Q: How does a small protein cover a stretch of β-sheet where greasy side chains lie among charged ones, without stranding polar groups away from water? The target is a bacterial DUF4440 domain-containing protein, and the starting design is a 79-residue minibinder.

Target: MKVKVLSIKPLTEDVAIVLTASGAGKDATIRYEKLQTLMMIRRSDRWTCAAFQNTDMSPRAKSLYNSSQ

Starting binder: MSIEEYLSTEDFDYIVKTLEFADLVRKKLRERGYKPRLLEIKFDGDDPIPYYALADGRRVVVRFTEEGIEIEIENPSEN

Predicted complex (target, then binder):
């Protein structure tokens, strides 16, 4: 399993949305097939994941995130 | 839901450390008397590049160097 962080966008100082791509394979042949969204919340100076979603990539998303390999 | 089935401990730790890095930079900017607002974190390869706006509209760019963290306050380029 390989994960690549695509973006981190803050909603507040204490809430951030993290978007990742994930896939399987070796480094040179990793095929990204999932998009993951994490809602990260900071409480008491610690970041934890409050929500997580793992979603299949659409064909367009697969084209975008695998074309740089 | 078990996040561990979809995200390794190493990958999760990377996300947390990236957010902690942005917190550290914000703290350093506040120590210098600024009031920064994080706009987003972009990535240059594996290097997180946080982008901030200041209350007066100026932007802050952070660079990671061999000697440490470089914090630059950008001037508008139209002059």

A: The binder lays its N-terminal loop near the target's Phe52, runs its first helix across the target's Val18, Met40 and Trp47, and pairs its first strand with the backbone at the target's Ile8. All structures and binding effects here are computed, not measured. Each step is compared with the baseline, the best design so far.

Q: What does F12M do, in the first helix?

A: Predicted affinity is higher, and this becomes the baseline. The binder's Phe12 lies against the target's Leu38, Met40 and Cys49; methionine keeps Leu38 and Met40. Nearby, the binder's Tyr6 trades a backbone hydrogen bond to the target's Gln36 for packing against it. A flexible side chain may fit more easily than a rigid ring, though the contacts do not establish that.

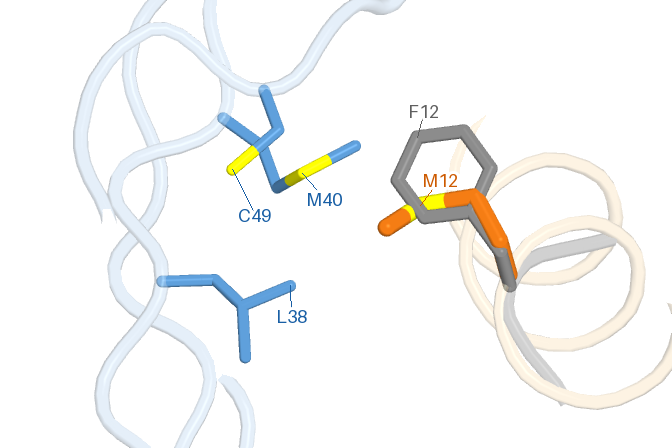
F12M beside the target's Leu38, Met40 and Cys49, with the old side chain gray, the new one orange and target residues blue. The close-ups each come from a single predicted structure, whose polar contacts are dashed; the text counts only contacts that most of the models share.

Q: And D11Q/V16I/L38S/L39A?

A: Predicted affinity is far lower. In the helix, Gln11 adds a hydrogen bond to the backbone of the target's Met1, and Ile16 reaches the target's Trp47. But in the strand, Ser38 gives up leucine's packing on the target's Pro10, while Ala39 remains peripheral. The binder's Met12 also leaves the target's Met40. Lost nonpolar surface may outweigh the gains, but no single replacement can be blamed.

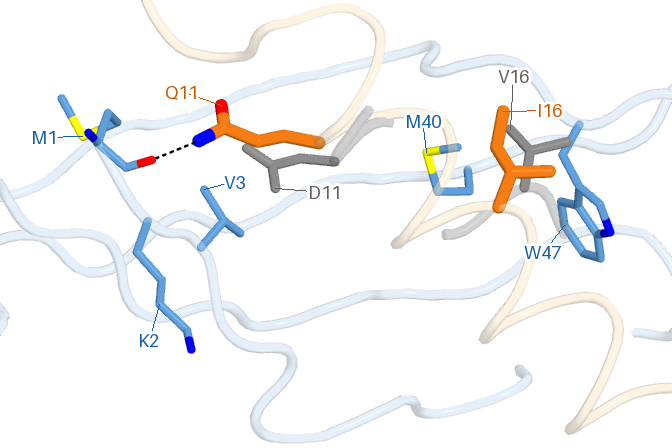
D11Q and V16I with the target's Met1, Val3, Met40 and Trp47.

Q: What about L7F, in the loop?

A: Predicted affinity is about the same, so the baseline stays. The ring keeps leucine's contacts with the target's Val3, Leu38 and Phe52 and extends to Thr20 and Gln36, while the binder's Asp11 slips off Val3. There is apparently room for an aromatic group, but filling it brings no net benefit here.

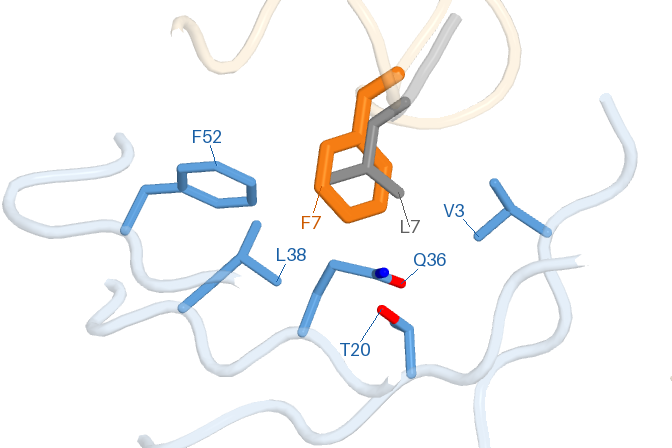
L7F among the target's Val3, Thr20, Gln36, Leu38 and Phe52.

Q: How does I3P/Y6F fare in the same loop?

A: Again, predicted affinity holds level. Pro3 sits on the target's Cys49 and Phe52, as isoleucine does. Without a hydroxyl, Phe6 loses tyrosine's hydrogen bond to the target's Asn54. It still lies against Gln36, Phe52 and Asn54, and exchanges Lys34 for Met1 and Ser22. The new packing may offset the lost bond.

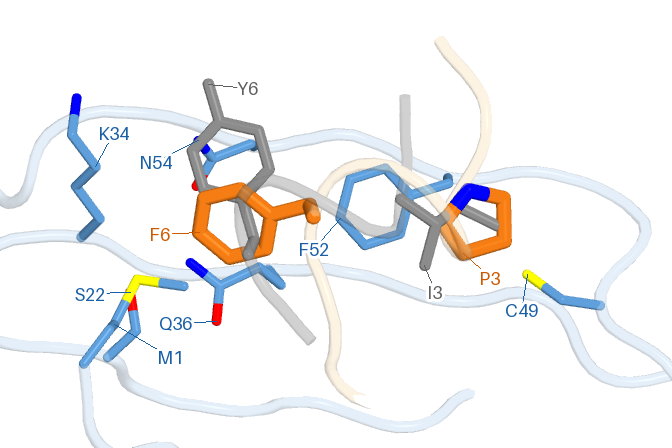
I3P and Y6F with the target's Met1, Ser22, Gln36, Cys49, Phe52 and Asn54.

Q: Suppose they are combined, in I3P/Y6F/L7F/E70T?

A: This gives higher predicted affinity, and all four replacements carry forward. The binder's Pro3, Phe6 and Phe7 all meet the target's Phe52, with both phenylalanines also against Gln36, although the binder's Met12 loses the target's Leu38 and Met40. Position 70, in the fourth strand, has no stable target contact before or after. The loop residues may work better as a nonpolar cluster than apart, but an indirect effect of Thr70 cannot be excluded.

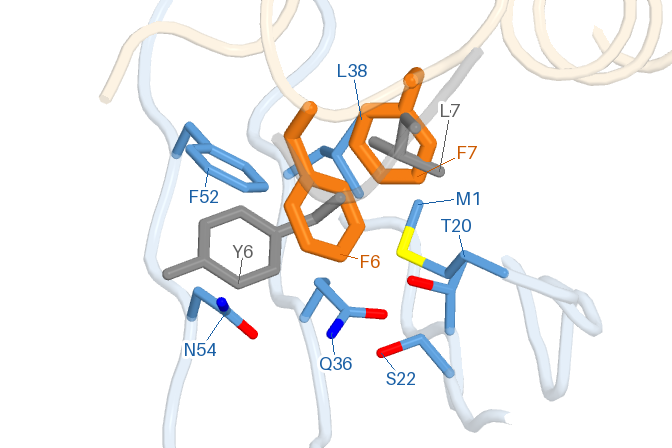
Y6F and L7F near the target's Met1, Gln36, Leu38, Phe52 and Asn54.

Q: What happens on going back with P3I?

A: Predicted affinity is lower. Either residue touches the target's Cys49 and Phe52, and the only loss is distant, between the binder's Leu19 and the target's Ile8. This step isolates proline as useful in the current loop, perhaps because its ring restrains the backbone and helps position the phenylalanines.

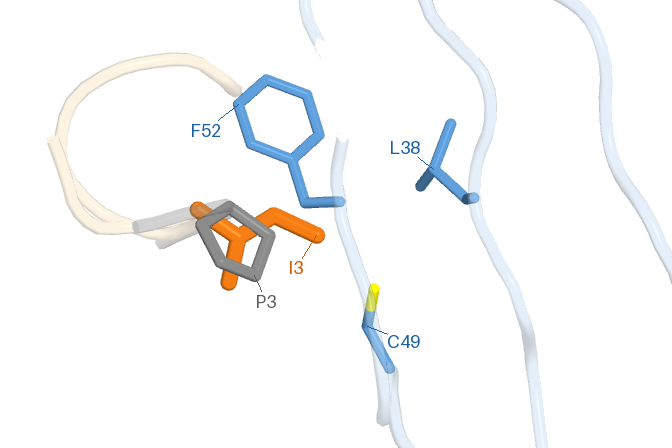
P3I beside the target's Leu38, Cys49 and Phe52.

Q: And P3I/K28I?

A: That also comes out lower in predicted affinity. Ile3 again keeps proline's partners, and helix position 28 makes no lasting target contact as lysine or isoleucine. The result is consistent with the cost of removing proline.

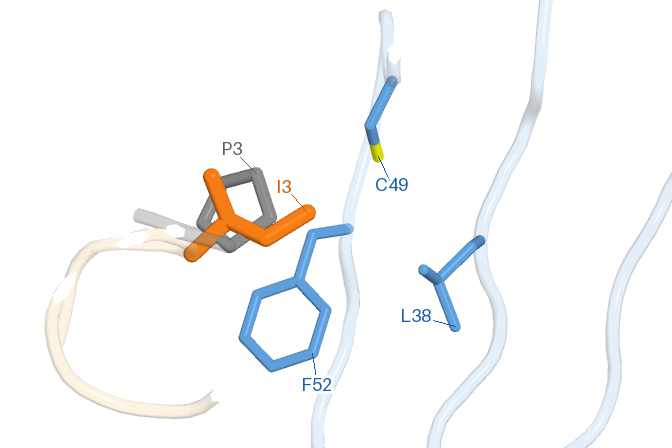
P3I, from P3I/K28I, with the target's Leu38, Cys49 and Phe52.

Q: What comes of I15K/L19I/R30K/I41V?

A: Predicted affinity is far lower, and the binder cannot be placed reliably, so its new contacts are unknown. In the baseline, the binder's Ile15 and Leu19 cover the target's Val18, Met40, Ile8 and Trp47 between them, Arg30 forms a salt bridge with the target's Glu13, and Ile41 pairs with the target's Ile8. Putting a lysine charge into that greasy patch is a plausible cause, though it is not tested alone.

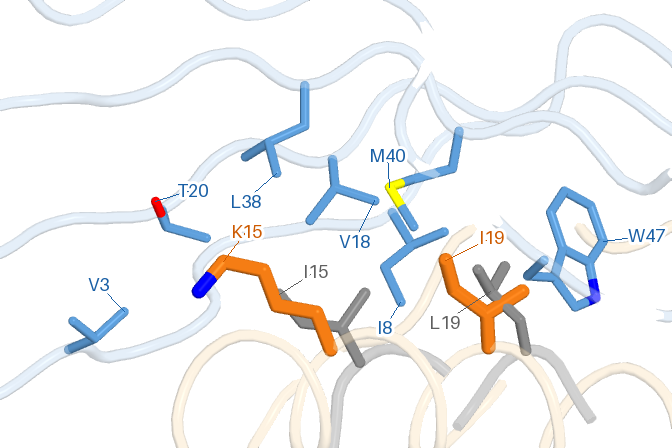
I15K and L19I with the target's Ile8, Val18, Met40 and Trp47.

Q: What about M1N/P50L?

A: Predicted affinity is higher, making this the new baseline. The binder's first residue only grazes the target's Phe52 either way, and position 50, in the second strand, stays clear of the interface. The binder's Glu40 now rests against the target's Lys9. Removing a strand proline might regularize the binder's sheet, but the contacts do not explain the gain well or separate the two replacements.

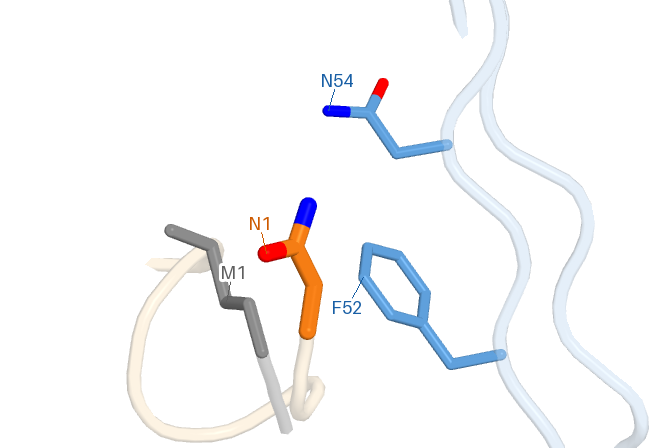
M1N near the target's Phe52 and Asn54.

Q: How about Y14E/E20I/R26Y/I41A?

A: The design ends up with far lower predicted affinity. Glu14 loses tyrosine's contact with the target's Val5, and Ile20, like glutamate, only brushes the target's Trp47. Tyr26 cannot make arginine's salt bridge to the target's Glu13, and the bridge from the binder's Arg30 disappears too. Ala41 keeps the backbone bond and contact with the target's Ile8, but offers less surface. The lost charge pairing and thinner packing could both contribute.

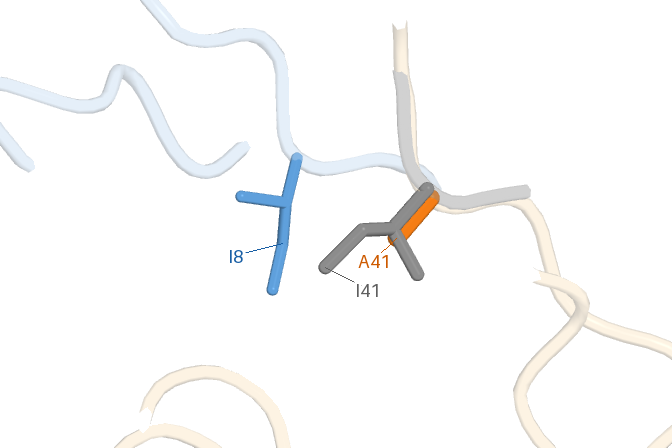
I41A beside the target's Ile8.

Q: And Y14K/E40M?

A: Predicted affinity is essentially unchanged, and the baseline stands. Lys14 lets go of the target's Val5, while the binder's Met40 lies along the target's Lys9 as glutamate does. Unless the replacements cancel, neither the ring at 14 nor the negative charge at 40 seems essential.

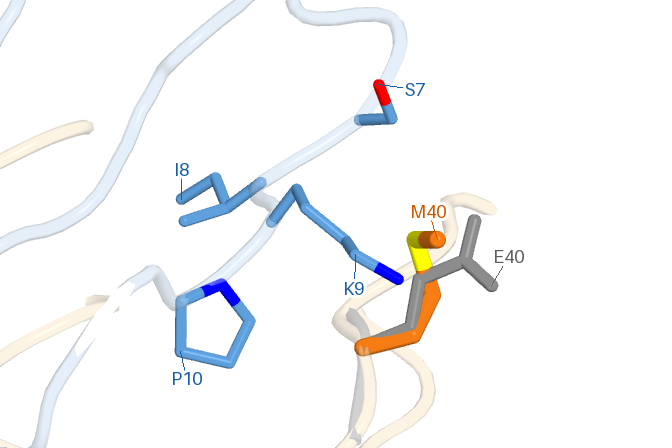
E40M with the target's Ser7, Ile8, Lys9 and Pro10.

Q: What does F6D/E40N/I41E/F43R do?

A: It leaves predicted affinity far lower, and the binder shifts position. Asp6 retains only the target's Phe52, and Asn40 leaves the target's Lys9. Glu41 loses the backbone pairing with the target's Ile8. Arg43 hydrogen-bonds to the backbone of the target's Val3 but abandons phenylalanine's spread from Val5 to Ile8. Charged groups are costly to take out of water, and probably substitute poorly for nonpolar anchors in the loop and strand.

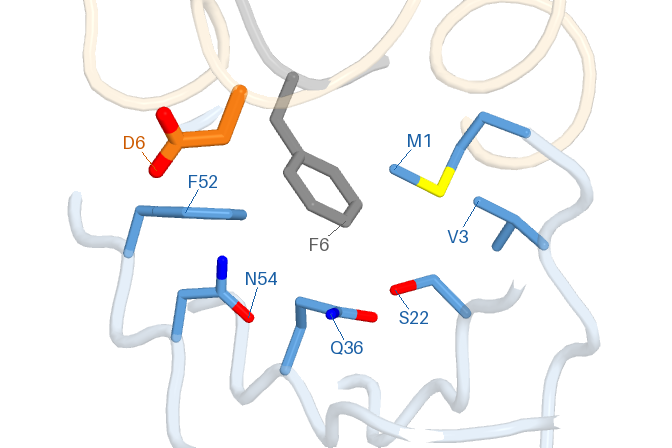
F6D with the target's Met1, Ser22, Gln36, Phe52 and Asn54.

Q: What about P3K/E20I/R26Y/F43V?

A: Here predicted affinity is far lower too. Lys3 still touches the target's Cys49 and Phe52 but lacks proline's restraint, and Ile20 stays marginal. With Tyr26, the salt bridges to the target's Glu13 vanish again. Val43 is nonpolar, yet reaches only the target's Val5, suggesting that size matters there. The costs cannot be apportioned.

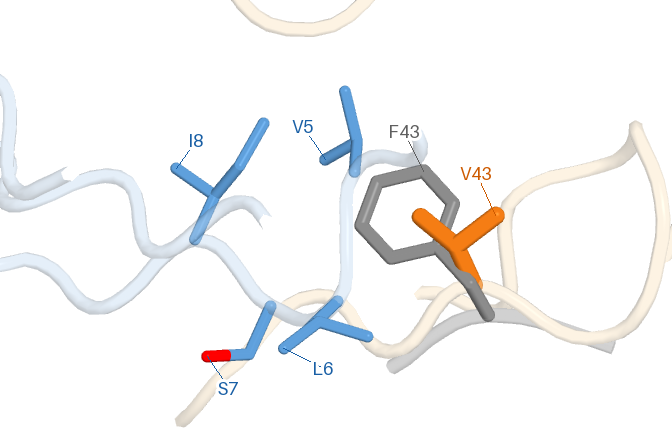
F43V along the target's Val5, Leu6, Ser7 and Ile8.

Q: And S2N/F43E?

A: The result is far lower predicted affinity. Position 2 just skims the target's Phe52 as serine or asparagine. Glu43 keeps the target's Val5 but loses Leu6, Ser7 and Ile8, and the binder's Leu19 also leaves Ile8. Losing the ring is the likelier cause, since every step that removes Phe43 is predicted to fare much worse, although none changes it alone.

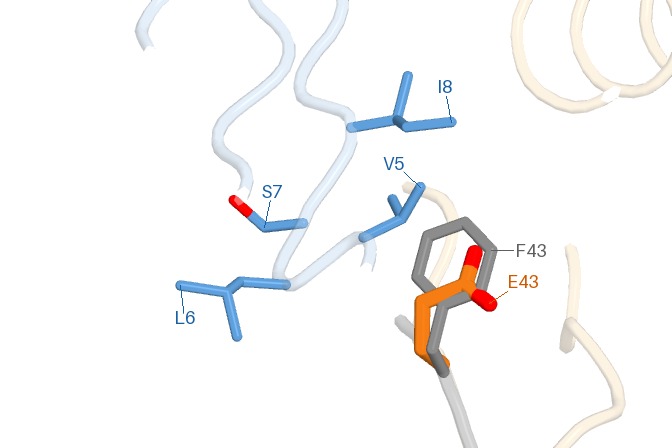
F43E along the target's Val5, Leu6, Ser7 and Ile8.

Q: How does I15L/I41V fare?

A: Predicted affinity is lower. Leu15 keeps the target's Val18 and Met40 and adds Ile8, while Val41 preserves both the backbone bond and the packing at Ile8. The contacts show no loss to account for this. Altered branching at 15 or a missing methyl group at 41 may loosen the fit.

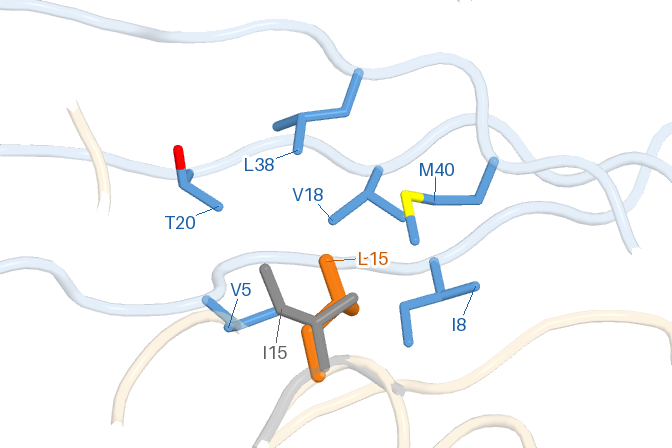
I15L among the target's Ile8, Val18, Leu38 and Met40.

Q: What about E20S?

A: Predicted affinity stays about where it is, and the replacement is not kept. Glutamate and serine both sit at the fringe of the target's Trp47, so this helix position appears to contribute little.

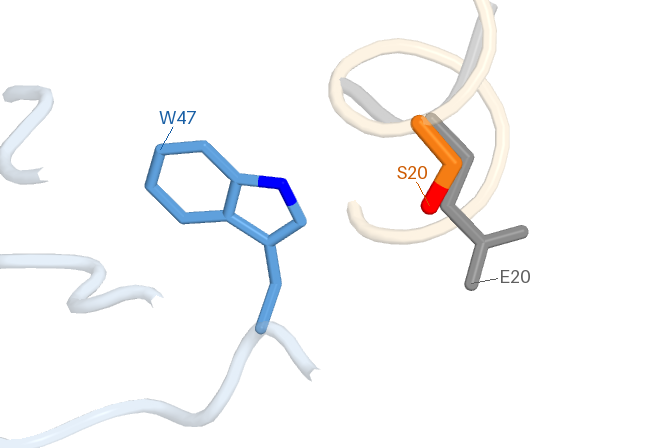
E20S near the target's Trp47.

Q: Which design is best overall?

A: The one carrying M1N/I3P/Y6F/L7F/F12M/P50L/E70T. Its predicted affinity is far higher than the starting design's, and its interface is modelled with confidence.

Final binder: NSPEEFFSTEDMDYIVKTLEFADLVRKKLRERGYKPRLLEIKFDGDDPILYYALADGRRVVVRFTEEGITIEIENPSEN

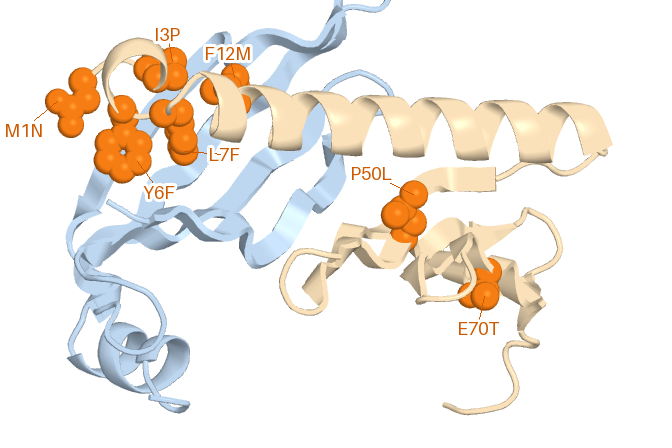
The final complex, with the target pale blue, the binder pale orange and side chains that differ from the start as orange spheres.

Q: What does this target want from a binder?

A: The predictions favor nonpolar coverage in three places. Around the target's Phe52, they favor a loop with proline at 3, accompanied by phenylalanines at 6 and 7. Over the target's Val18, Met40 and Trp47, they favor aliphatic helix residues, Ile15 and Leu19, with methionine preferred to phenylalanine at nearby position 12. Along the target's Val5 to Ile8, they favor a large ring at 43 and backbone pairing from Ile41, with the binder's Leu38 on the target's Pro10.

At the rim, the best design pairs its Asp23 with the target's Arg42 and Trp47, and its Arg26 and Arg30 with the target's Glu13. Binder positions 14, 20 and 40 appear more tolerant.

Though the evidence comes mostly from combined replacements, the predictions argue against charges at 6, 15, 41 or 43, smaller side chains at the strand anchors, and giving up the salt bridges to Glu13. Added contacts do not by themselves mean higher predicted affinity.